Nanobody replacements against a Faecalibacterium CHC2 zinc finger protein

The target was a CHC2 zinc finger domain-containing protein from unclassified Faecalibacterium.

Target sequence: MSLYQKIKSAITVRQVGEMYGMEPDRHGMVCCPFHSDSDPSMKLNDTYYYCFGCGANGDAIDLTAKLFDLNPRQAAEKLASDFGLDPDKPPANAIALPPPSAA

Starting nanobody, numbered sequentially rather than by an antibody scheme: QVQLQESGGGLVQPGGSLRLSCAASGDIPYIYIEGWYRQSPGKQRELVATIDDDGFTIHVYSVKGRFTISRENAKNAWYLQMNSLKPEDTGVYYCHAFDEDLRQSWGQGTQVTVSS

The predicted pose of the binder on its target:
């Protein structure tokens, strides 16, 4: 399973927004960081984001790439690091997810 | 790819009503967001209303209380009921879909003209 597939299966776009400082409401709406907007215009859902003001859209990797001006590989690596998605071992950050009990 | 076709536009007097229809056809993917946009002469295309796959709707302030978006999933169609029309509502209305393949699709547009 590729790093991209691991990210898409483990992280919602809403979670990405929350990780990087956005405060979506119960409907997933935030002010868009990509255009001048004082009203919430961007939807963050499980598998996509979409801005009704400027049309910016994509998945979790696309959102991260655009927020940090990264290419897709860099964005995927950033998400893996920030969310503790190591292909060879469980998440290093116990705060995000406790490891499964061996019992 | 999904294909979208609007209908229901036309000439109407101020205070009148129109109902726009958007029919989706072709190979129809799961659609995340259905919408209506409009473009007045010399202006950029602007949002009018949307409905998402959770059923959450957005209507812009200038149309709130006068326009209502609705969806009929069995017919792969969504609608814009436009009441209390004003001259400033004049423009080309486009239906819009954003789907699970992260693609946007647009209709060709239907003219709405509100004039006495």
């Amino acid at each position: 399973m590729s790093l991209y597939q691991k990210i898409k299966s483990a992280i919602t776009v809403r979670q990405v927004g929350e990780m990087y400082g956005m405060e979506p409401d119960r409907h997933g709406m935030v002010c868009c960081p990509f255009h001048s907007d004082s009203d919430p215009s961007m939807k963050l859902n499980d598998t996509y984001y979409y801005c009704f003001g400027c049309g910016a859209n994509g998945d979790a990797i696309d959102l991260t790439a655009k927020l940090f001006d990264l290419n897709p590989r860099q964005a995927a690596e950033k998400l893996a690091s920030d969310f503790g998605l190591d292909p060879d071992k469980p998440p290093a950050n116990a705060i995000a997810l406790p490891p499964p009990s061996a019992a | 790819q999904v294909q979208l076709q609007e209908s229901g536009g036309g000439l109407v007097q101020p205070g009148g009503s129109l109902r726009l229809s958007c029919a989706a056809s072709g190979d129809i993917p799961y659609i995340y967001i259905e919408g209506w946009y409009r473009q007045s002469p010399g202006k950029q295309r602007e949002l009018v209303a949307t409905i998402d796959d959770d059923g959450f709707t957005i209507h812009v302030y200038s149309v709130k209380g006068r326009f209502t978006i609705s969806r009929e999933n069995a017919k792969n169609a969504w609608y814009l009921q436009m009441n209390s029309l004003k001259p400033e509502d004049t423009g080309v209305y486009y239906c819009h879909a954003f789907d699970e393949d992260l693609r946007q699709s647009w209709g060709q547009g239907t003219q709405v003209t509100v004039s006495s």

Every structure and binding outcome here came from computation, not from experiment.

Trial 1 made two replacements in the binder's CDR1, Y32I and I33Y. Y32 had hydrogen-bonded to target T47 and leaned on Y48, while I33 had sat against the target's aromatic Y48, Y50 and F52. The pair was predicted to hurt binding badly, and the starting sequence remained the working design. The variant could not be placed reliably on the target. A tyrosine at 33 may have crowded the three rings, but its effect could not be separated from that of Y32I.

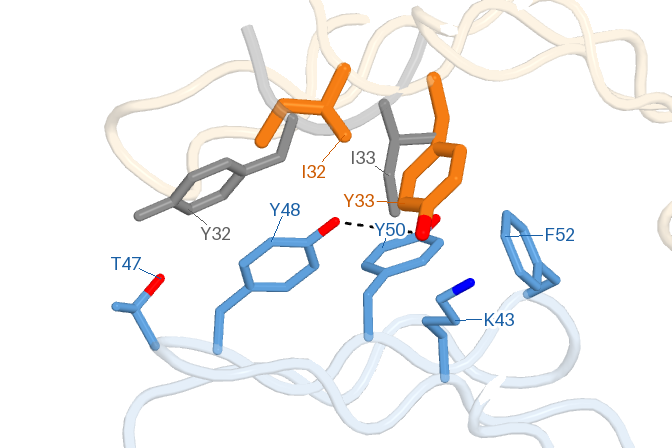
Y32I and I33Y, with old side chains in gray, new ones in orange and target residues, including T47, Y48, Y50 and F52, in blue. The close-ups each come from a single predicted structure, whose polar contacts are dashed; only those that persist from model to model count as bonds in the text.

Trial 2 introduced D54E and F56R in CDR2. Binder D54 had formed a salt bridge with target K43, and binder F56 had rested on target H27 and M29. Predicted affinity was compromised, and neither replacement was kept. E54 and R56 retained the same partners, and binder Y37 gained a hydrogen bond to target Y50, so the contacts did not explain the decline.

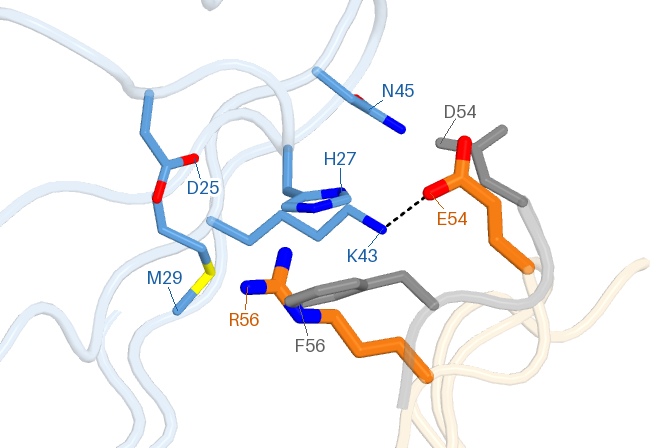
D54E and F56R beside target H27, M29 and K43.

Trial 3 combined I33L in CDR1 with F56Y in CDR2. The isoleucine had touched target Y48, Y50 and F52, and the phenylalanine target H27 and M29. In this mutant, modelled binding was greatly enhanced, and it became the working design. L33 met the same three rings, Y56 kept H27 but not M29, and binder D52 now lay against target K43, already its salt-bridge partner. Leucine branches farther from the backbone than isoleucine and may have fitted the rings better, though this trial alone could not assign the credit.

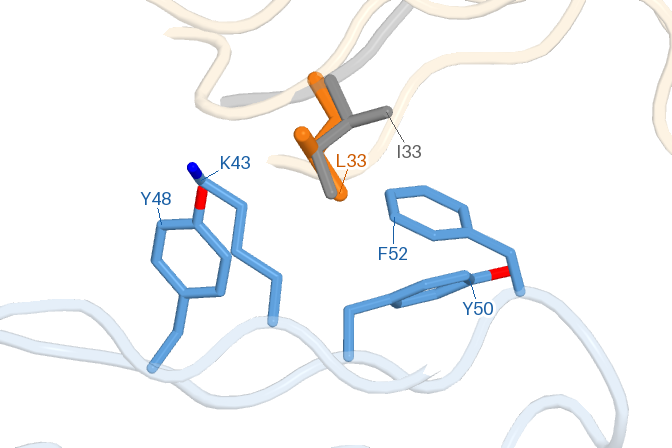
I33L among target K43, Y48, Y50 and F52.

Trial 4 paired Y56M with F98P in CDR3. Binder Y56 had touched target H27, and binder F98 had lain across target Y48, Y50 and N57. The change seemed to hurt predicted binding severely and was dropped. No dependable model of the complex emerged. Proline removes the broad aromatic face at 98 and restricts the backbone, either of which could have disturbed CDR3, although position 56 lost its ring too.

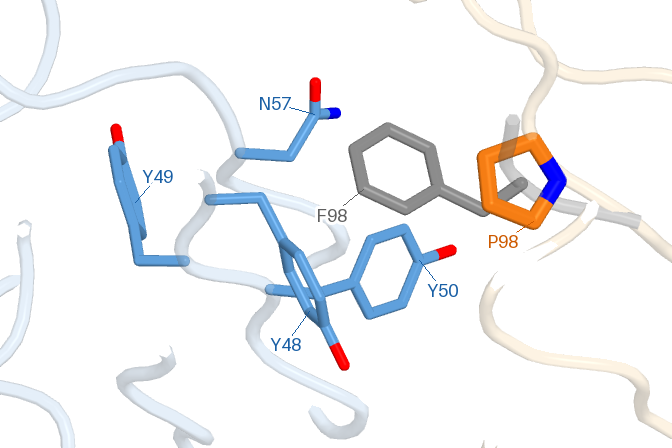
F98P laid onto the earlier design's pose, near target Y48, Y50 and N57.

Trial 5 tested Y56F and D101G. Binder Y56 had contacted target H27, whereas D101 in CDR3 had no consistent partner. The pair left the computed interaction about where it was, and the working design stood. F56 still met H27, and G101 made no lasting contact. The hydroxyl at 56 therefore looked dispensable, which pointed to I33L as the likelier source of the gain in trial 3.

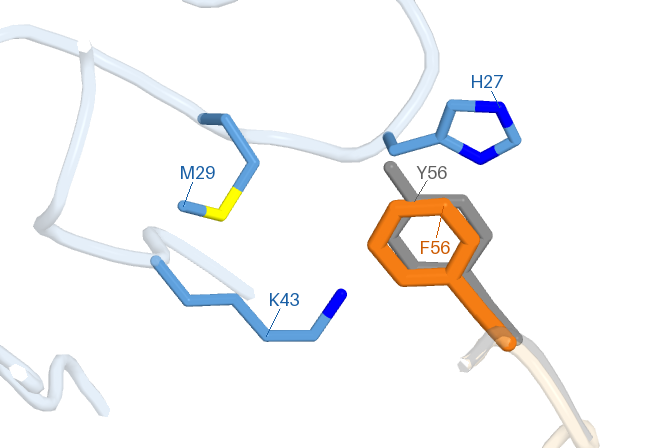
Y56F beside target H27, M29 and K43.

Trial 6 made L33P and Y56F. The binder's leucine had nestled against target Y48, Y50 and F52, and its tyrosine against target H27. These replacements made for a far worse predicted binder and were set aside. The binding geometry was uncertain. Since Y56F had been tolerated in trial 5, proline was the probable cause, perhaps because it reaches less far than leucine and can bend CDR1.

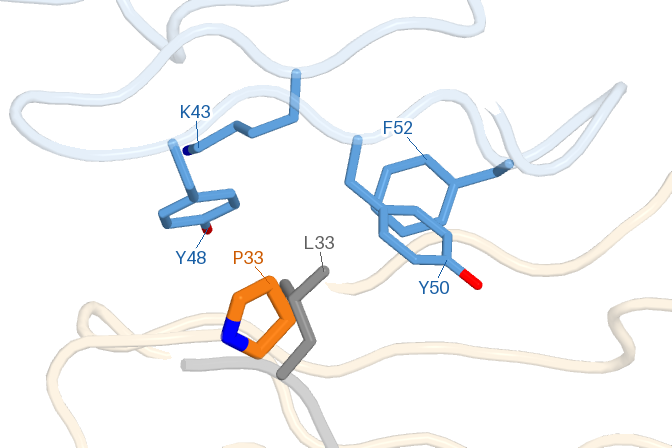
L33P with target Y48, Y50 and F52.

Trial 7 brought together Y56W and, in CDR3, L102I. Y56 had rested on target H27, and L102 on target G58 and D59. Predicted binding hardly changed, so the working design was retained. W56 hydrogen-bonded to target H27 and spread over H27, M29 and K43, while I102 touched only target G58. Either the indole's added contacts were worth little, or a gain at one site offset a loss at the other.

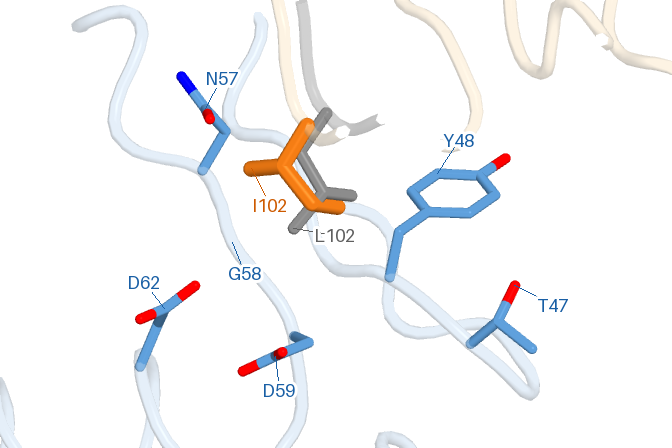
L102I near target N57, G58, D59 and D62.

Trial 8 placed Y32G and L33D in CDR1. Y32 had engaged target T47 and Y48, and L33 the three target rings. Computed affinity was heavily compromised, and both were discarded. The variant had no trustworthy placement. Burying a carboxylate against aromatic rings would cost it its water without supplying a countercharge, and glycine may also have loosened the loop.

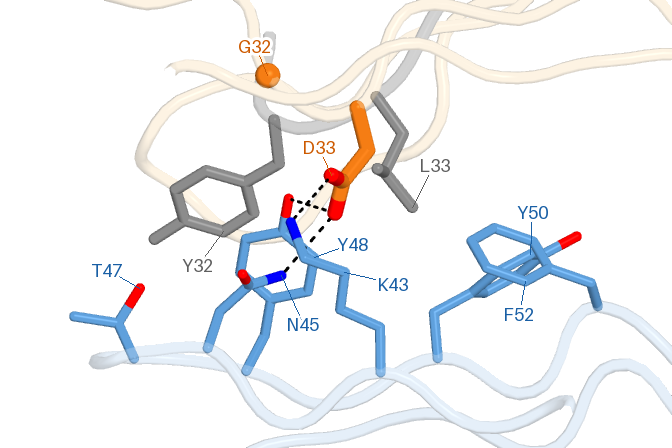
Y32G and L33D facing target T47, Y48, Y50 and F52.

Trial 9 tried L33S and Y56L, at the positions that had met the target's aromatic cluster and H27, respectively. The mutant's modelled binding was sharply diminished, and it was not kept. S33 reached only target Y50, while L56 touched target H27 and M29. Binder D52 lost its packing against target K43, and binder I58 lost target M29. New hydrogen bonds ran from binder Y37 to target Y50 and the F52 backbone, and from binder D53 to target Y48. These polar links apparently could not make up for the lost nonpolar contact.

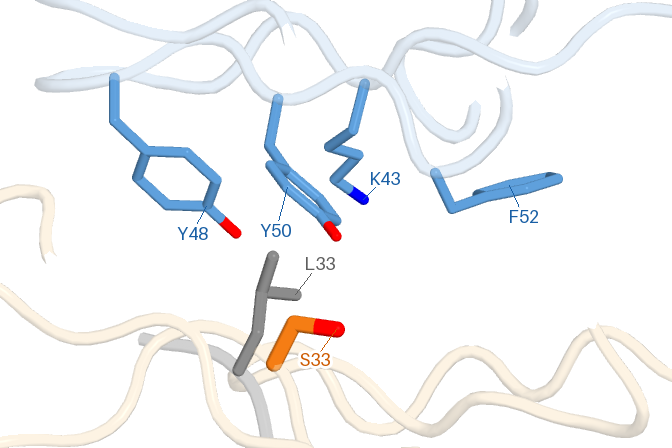
L33S beside target K43, Y48, Y50 and F52.

Trial 10 combined L33K with Y56L. The old side chains had touched target Y48, Y50 and F52 from position 33, and target H27 from 56. The change appeared to do great harm to predicted binding and was rejected. No reliable contacts could be read. Lysine would bring a positive charge to an aromatic patch near target K43, a plausible penalty, though Y56L was never tested alone.

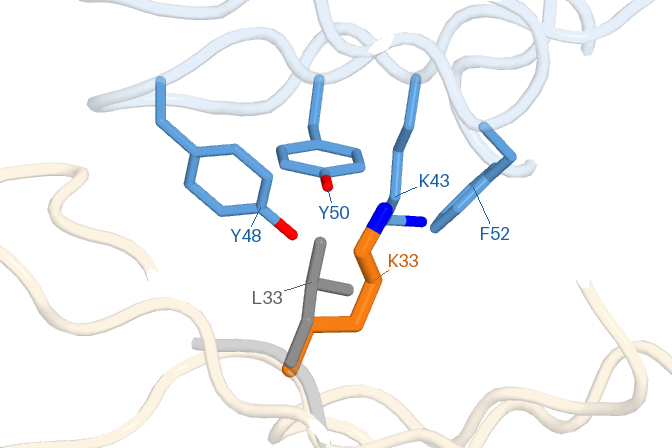
L33K laid onto the earlier design's pose, with target K43, Y48, Y50 and F52.

Trial 11 introduced Y32T and F98D. Y32 had bonded to target T47 and touched Y48, and F98 had covered target Y48, Y50 and N57. The pair greatly weakened the computed interaction, leaving the working design unchanged. The complex could not be modelled with confidence. A short, charged aspartate was probably a poor substitute for a ring lying against tyrosines, although the threonine may have contributed.

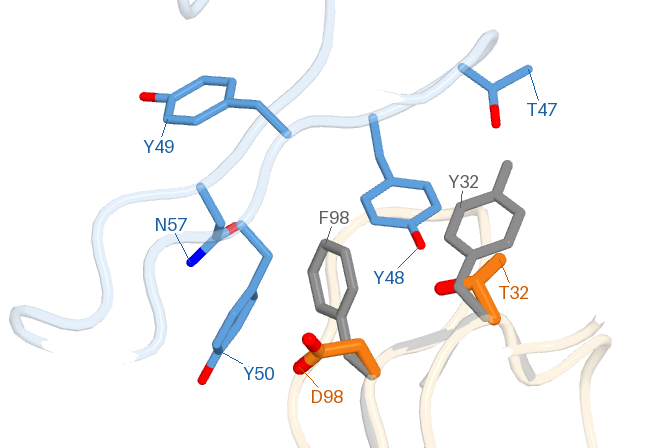
Y32T and F98D laid onto the earlier design's pose, near target T47, Y48, Y50 and N57.

Trial 12 made Y32L in CDR1 and Q104V in CDR3. Y32 had hydrogen-bonded to target T47 and leaned on Y48, while Q104 had both bonded to and lain against target Y50. The two made for a better predicted binder, which became the working design, with I33L and F56Y carried along. Both hydrogen bonds disappeared, but L32 still touched Y48 and V104 still touched Y50. Exposed hydrogen bonds compete with water, so nonpolar contact with the rings may have been worth more. Neither replacement was isolated.

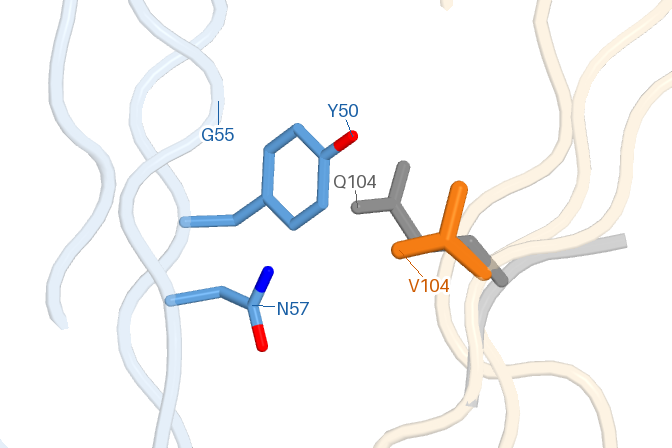
Q104V beside target Y50, G55 and N57.

Trial 13 tested T50I in CDR2 with L102S in CDR3. Binder T50 had touched target F52, and binder L102 target G58 and D59. The pair was predicted to hurt binding greatly and was not adopted. I50 kept F52, but S102 only grazed target N57 and G58, and binder D52 lost its packing against target K43. Serine may have been too small to cover that surface, or the larger isoleucine may have shifted CDR2.

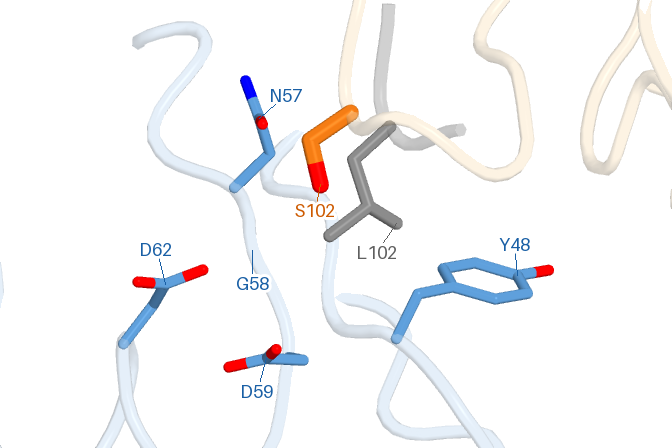
L102S near target N57, G58 and D59.

Trial 14 paired L33I with F98G. Both binder residues had contacted target Y48 and Y50, with L33 also reaching target F52 and F98 target N57. Expected affinity was severely compromised, and the working design stayed. No convincing bound arrangement was found. Isoleucine at 33 had allowed a defined interface in the starting design, so losing the F98 ring was probably the larger problem, possibly compounded by undoing I33L.

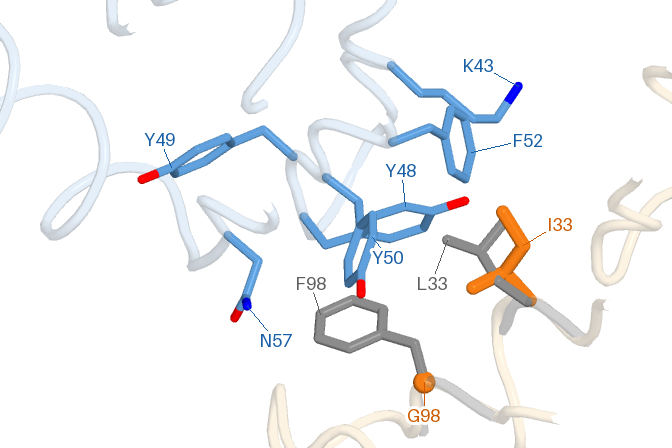
L33I and F98G laid onto the earlier design's pose, with target Y48, Y50, F52 and N57.

Trial 15 put T50W and Y56N into CDR2, where the threonine had met target F52 and the tyrosine target H27. Modelled binding of the mutant was much diminished, and it was dropped. W50 touched target K43 and F52, while N56 found no stable partner. Binder I58 left target M29 and F52 for H27, and binder L102 lost target D59. Binder L33 gained target K43, and binder Y37 hydrogen-bonded to the target F52 backbone. So wide a rearrangement suggested that the bulky indole had displaced its neighbors.

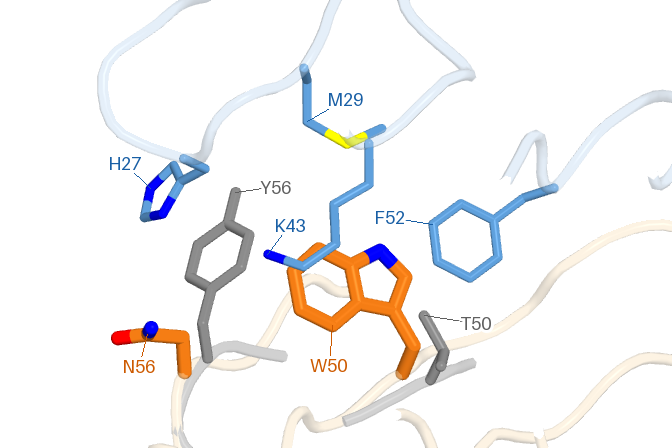
T50W and Y56N beside target H27, M29, K43 and F52.

Trial 16 tried L33W and Y56S. L33 had sat among the three target rings, and Y56 against target H27. The change seemed to damage computed binding badly, and neither replacement was carried forward. The variant's position on the target was unresolved. Tryptophan may have overfilled the space that suited leucine, as suspected for tyrosine in trial 1, while serine removed the ring at 56.

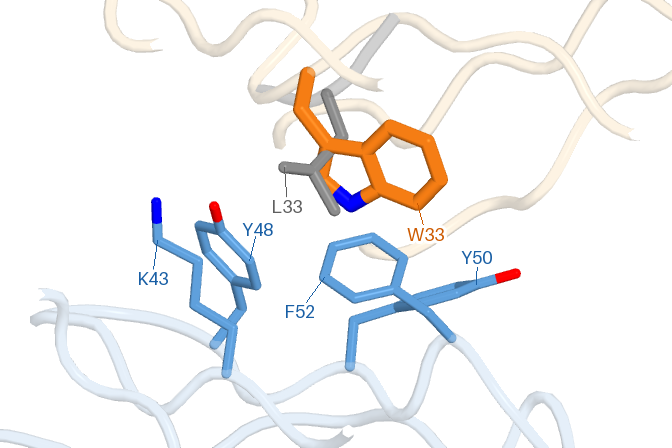
L33W among target Y48, Y50 and F52.

Trial 17 combined T50L and Y56S, at the CDR2 positions that had touched target F52 and H27, respectively. Together they weakened the predicted interaction by a wide margin and were discarded. The modelled complex was too uncertain to interpret. Every larger residue tried at binder position 50 had now fared poorly, suggesting limited room, but each had come with a smaller, polar replacement at another contact.

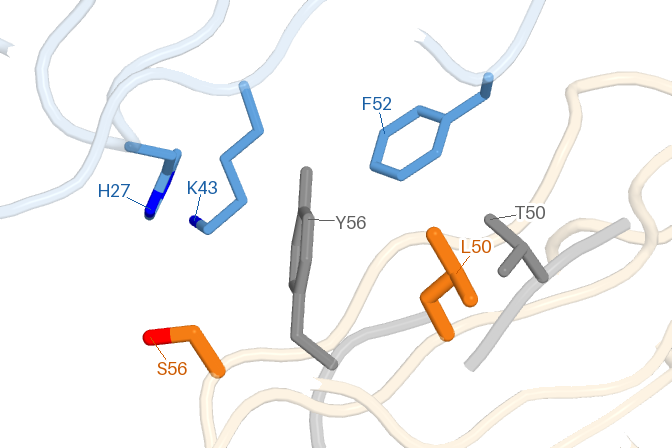
T50L and Y56S near target H27, K43 and F52.

Trial 18 made D52N in CDR2 and F98L in CDR3. Binder D52 had lain against target K43 and formed a salt bridge with it, and binder F98 had spanned target Y48, Y50 and N57. The result was a far worse predicted binder, and the working design held. No secure placement emerged. Asparagine removes the charge that pairs with lysine, and leucine lacks phenylalanine's flat face; either loss could have been responsible.

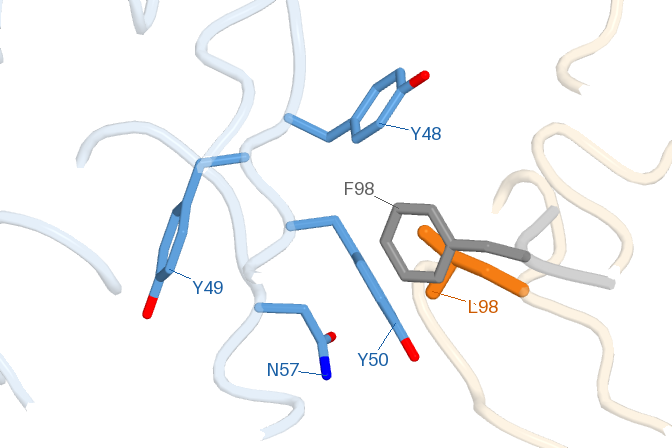
F98L beside target Y48, Y49, Y50 and N57.

The best design overall came from trial 12. It carried Y32L, I33L, F56Y and Q104V, had a confidently modelled interface, and was predicted to bind far better than the start.

Final sequence: QVQLQESGGGLVQPGGSLRLSCAASGDIPYILLEGWYRQSPGKQRELVATIDDDGYTIHVYSVKGRFTISRENAKNAWYLQMNSLKPEDTGVYYCHAFDEDLRVSWGQGTQVTVSS

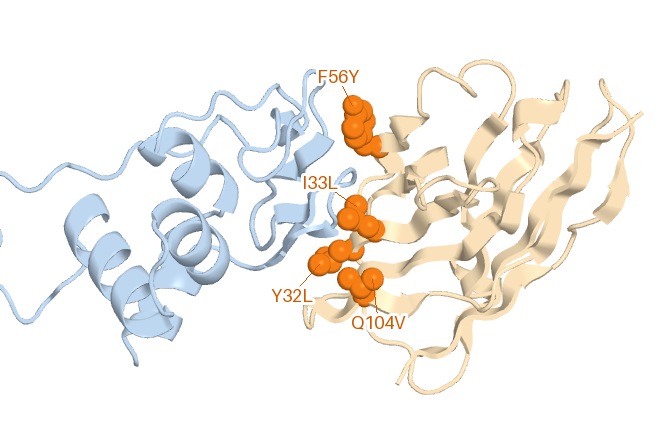
The whole final complex, with the target in pale blue, the binder in pale orange and side chains that differ from the start as orange spheres.

The predictions favored a binder that covered target Y48, Y50 and F52 with closely fitting nonpolar side chains. Leucine at binder position 33 and phenylalanine at 98 appeared central, and leucine at 32 with valine at 104 improved on a hydrogen-bonding pair. Binder L47, T50 and I58 met target F52, and binder H96 hydrogen-bonded to target Y50, though of these only T50 was varied. Around that core, the favored design kept acidic D52 against target K43, an aromatic residue at 56 against target H27, and a branched nonpolar residue at 102 over target G58. Tyrosine, phenylalanine and tryptophan all seemed acceptable at 56.

The predictions disfavored variants with charged, small polar, proline or aromatic residues at binder position 33, no ring at 98 or 56, added bulk at 50, serine at 102 or asparagine at 52. Because replacements always came in pairs, these single-position preferences remained inferences. Overall, fit against the target's aromatic patch appeared to matter more than additional hydrogen bonds.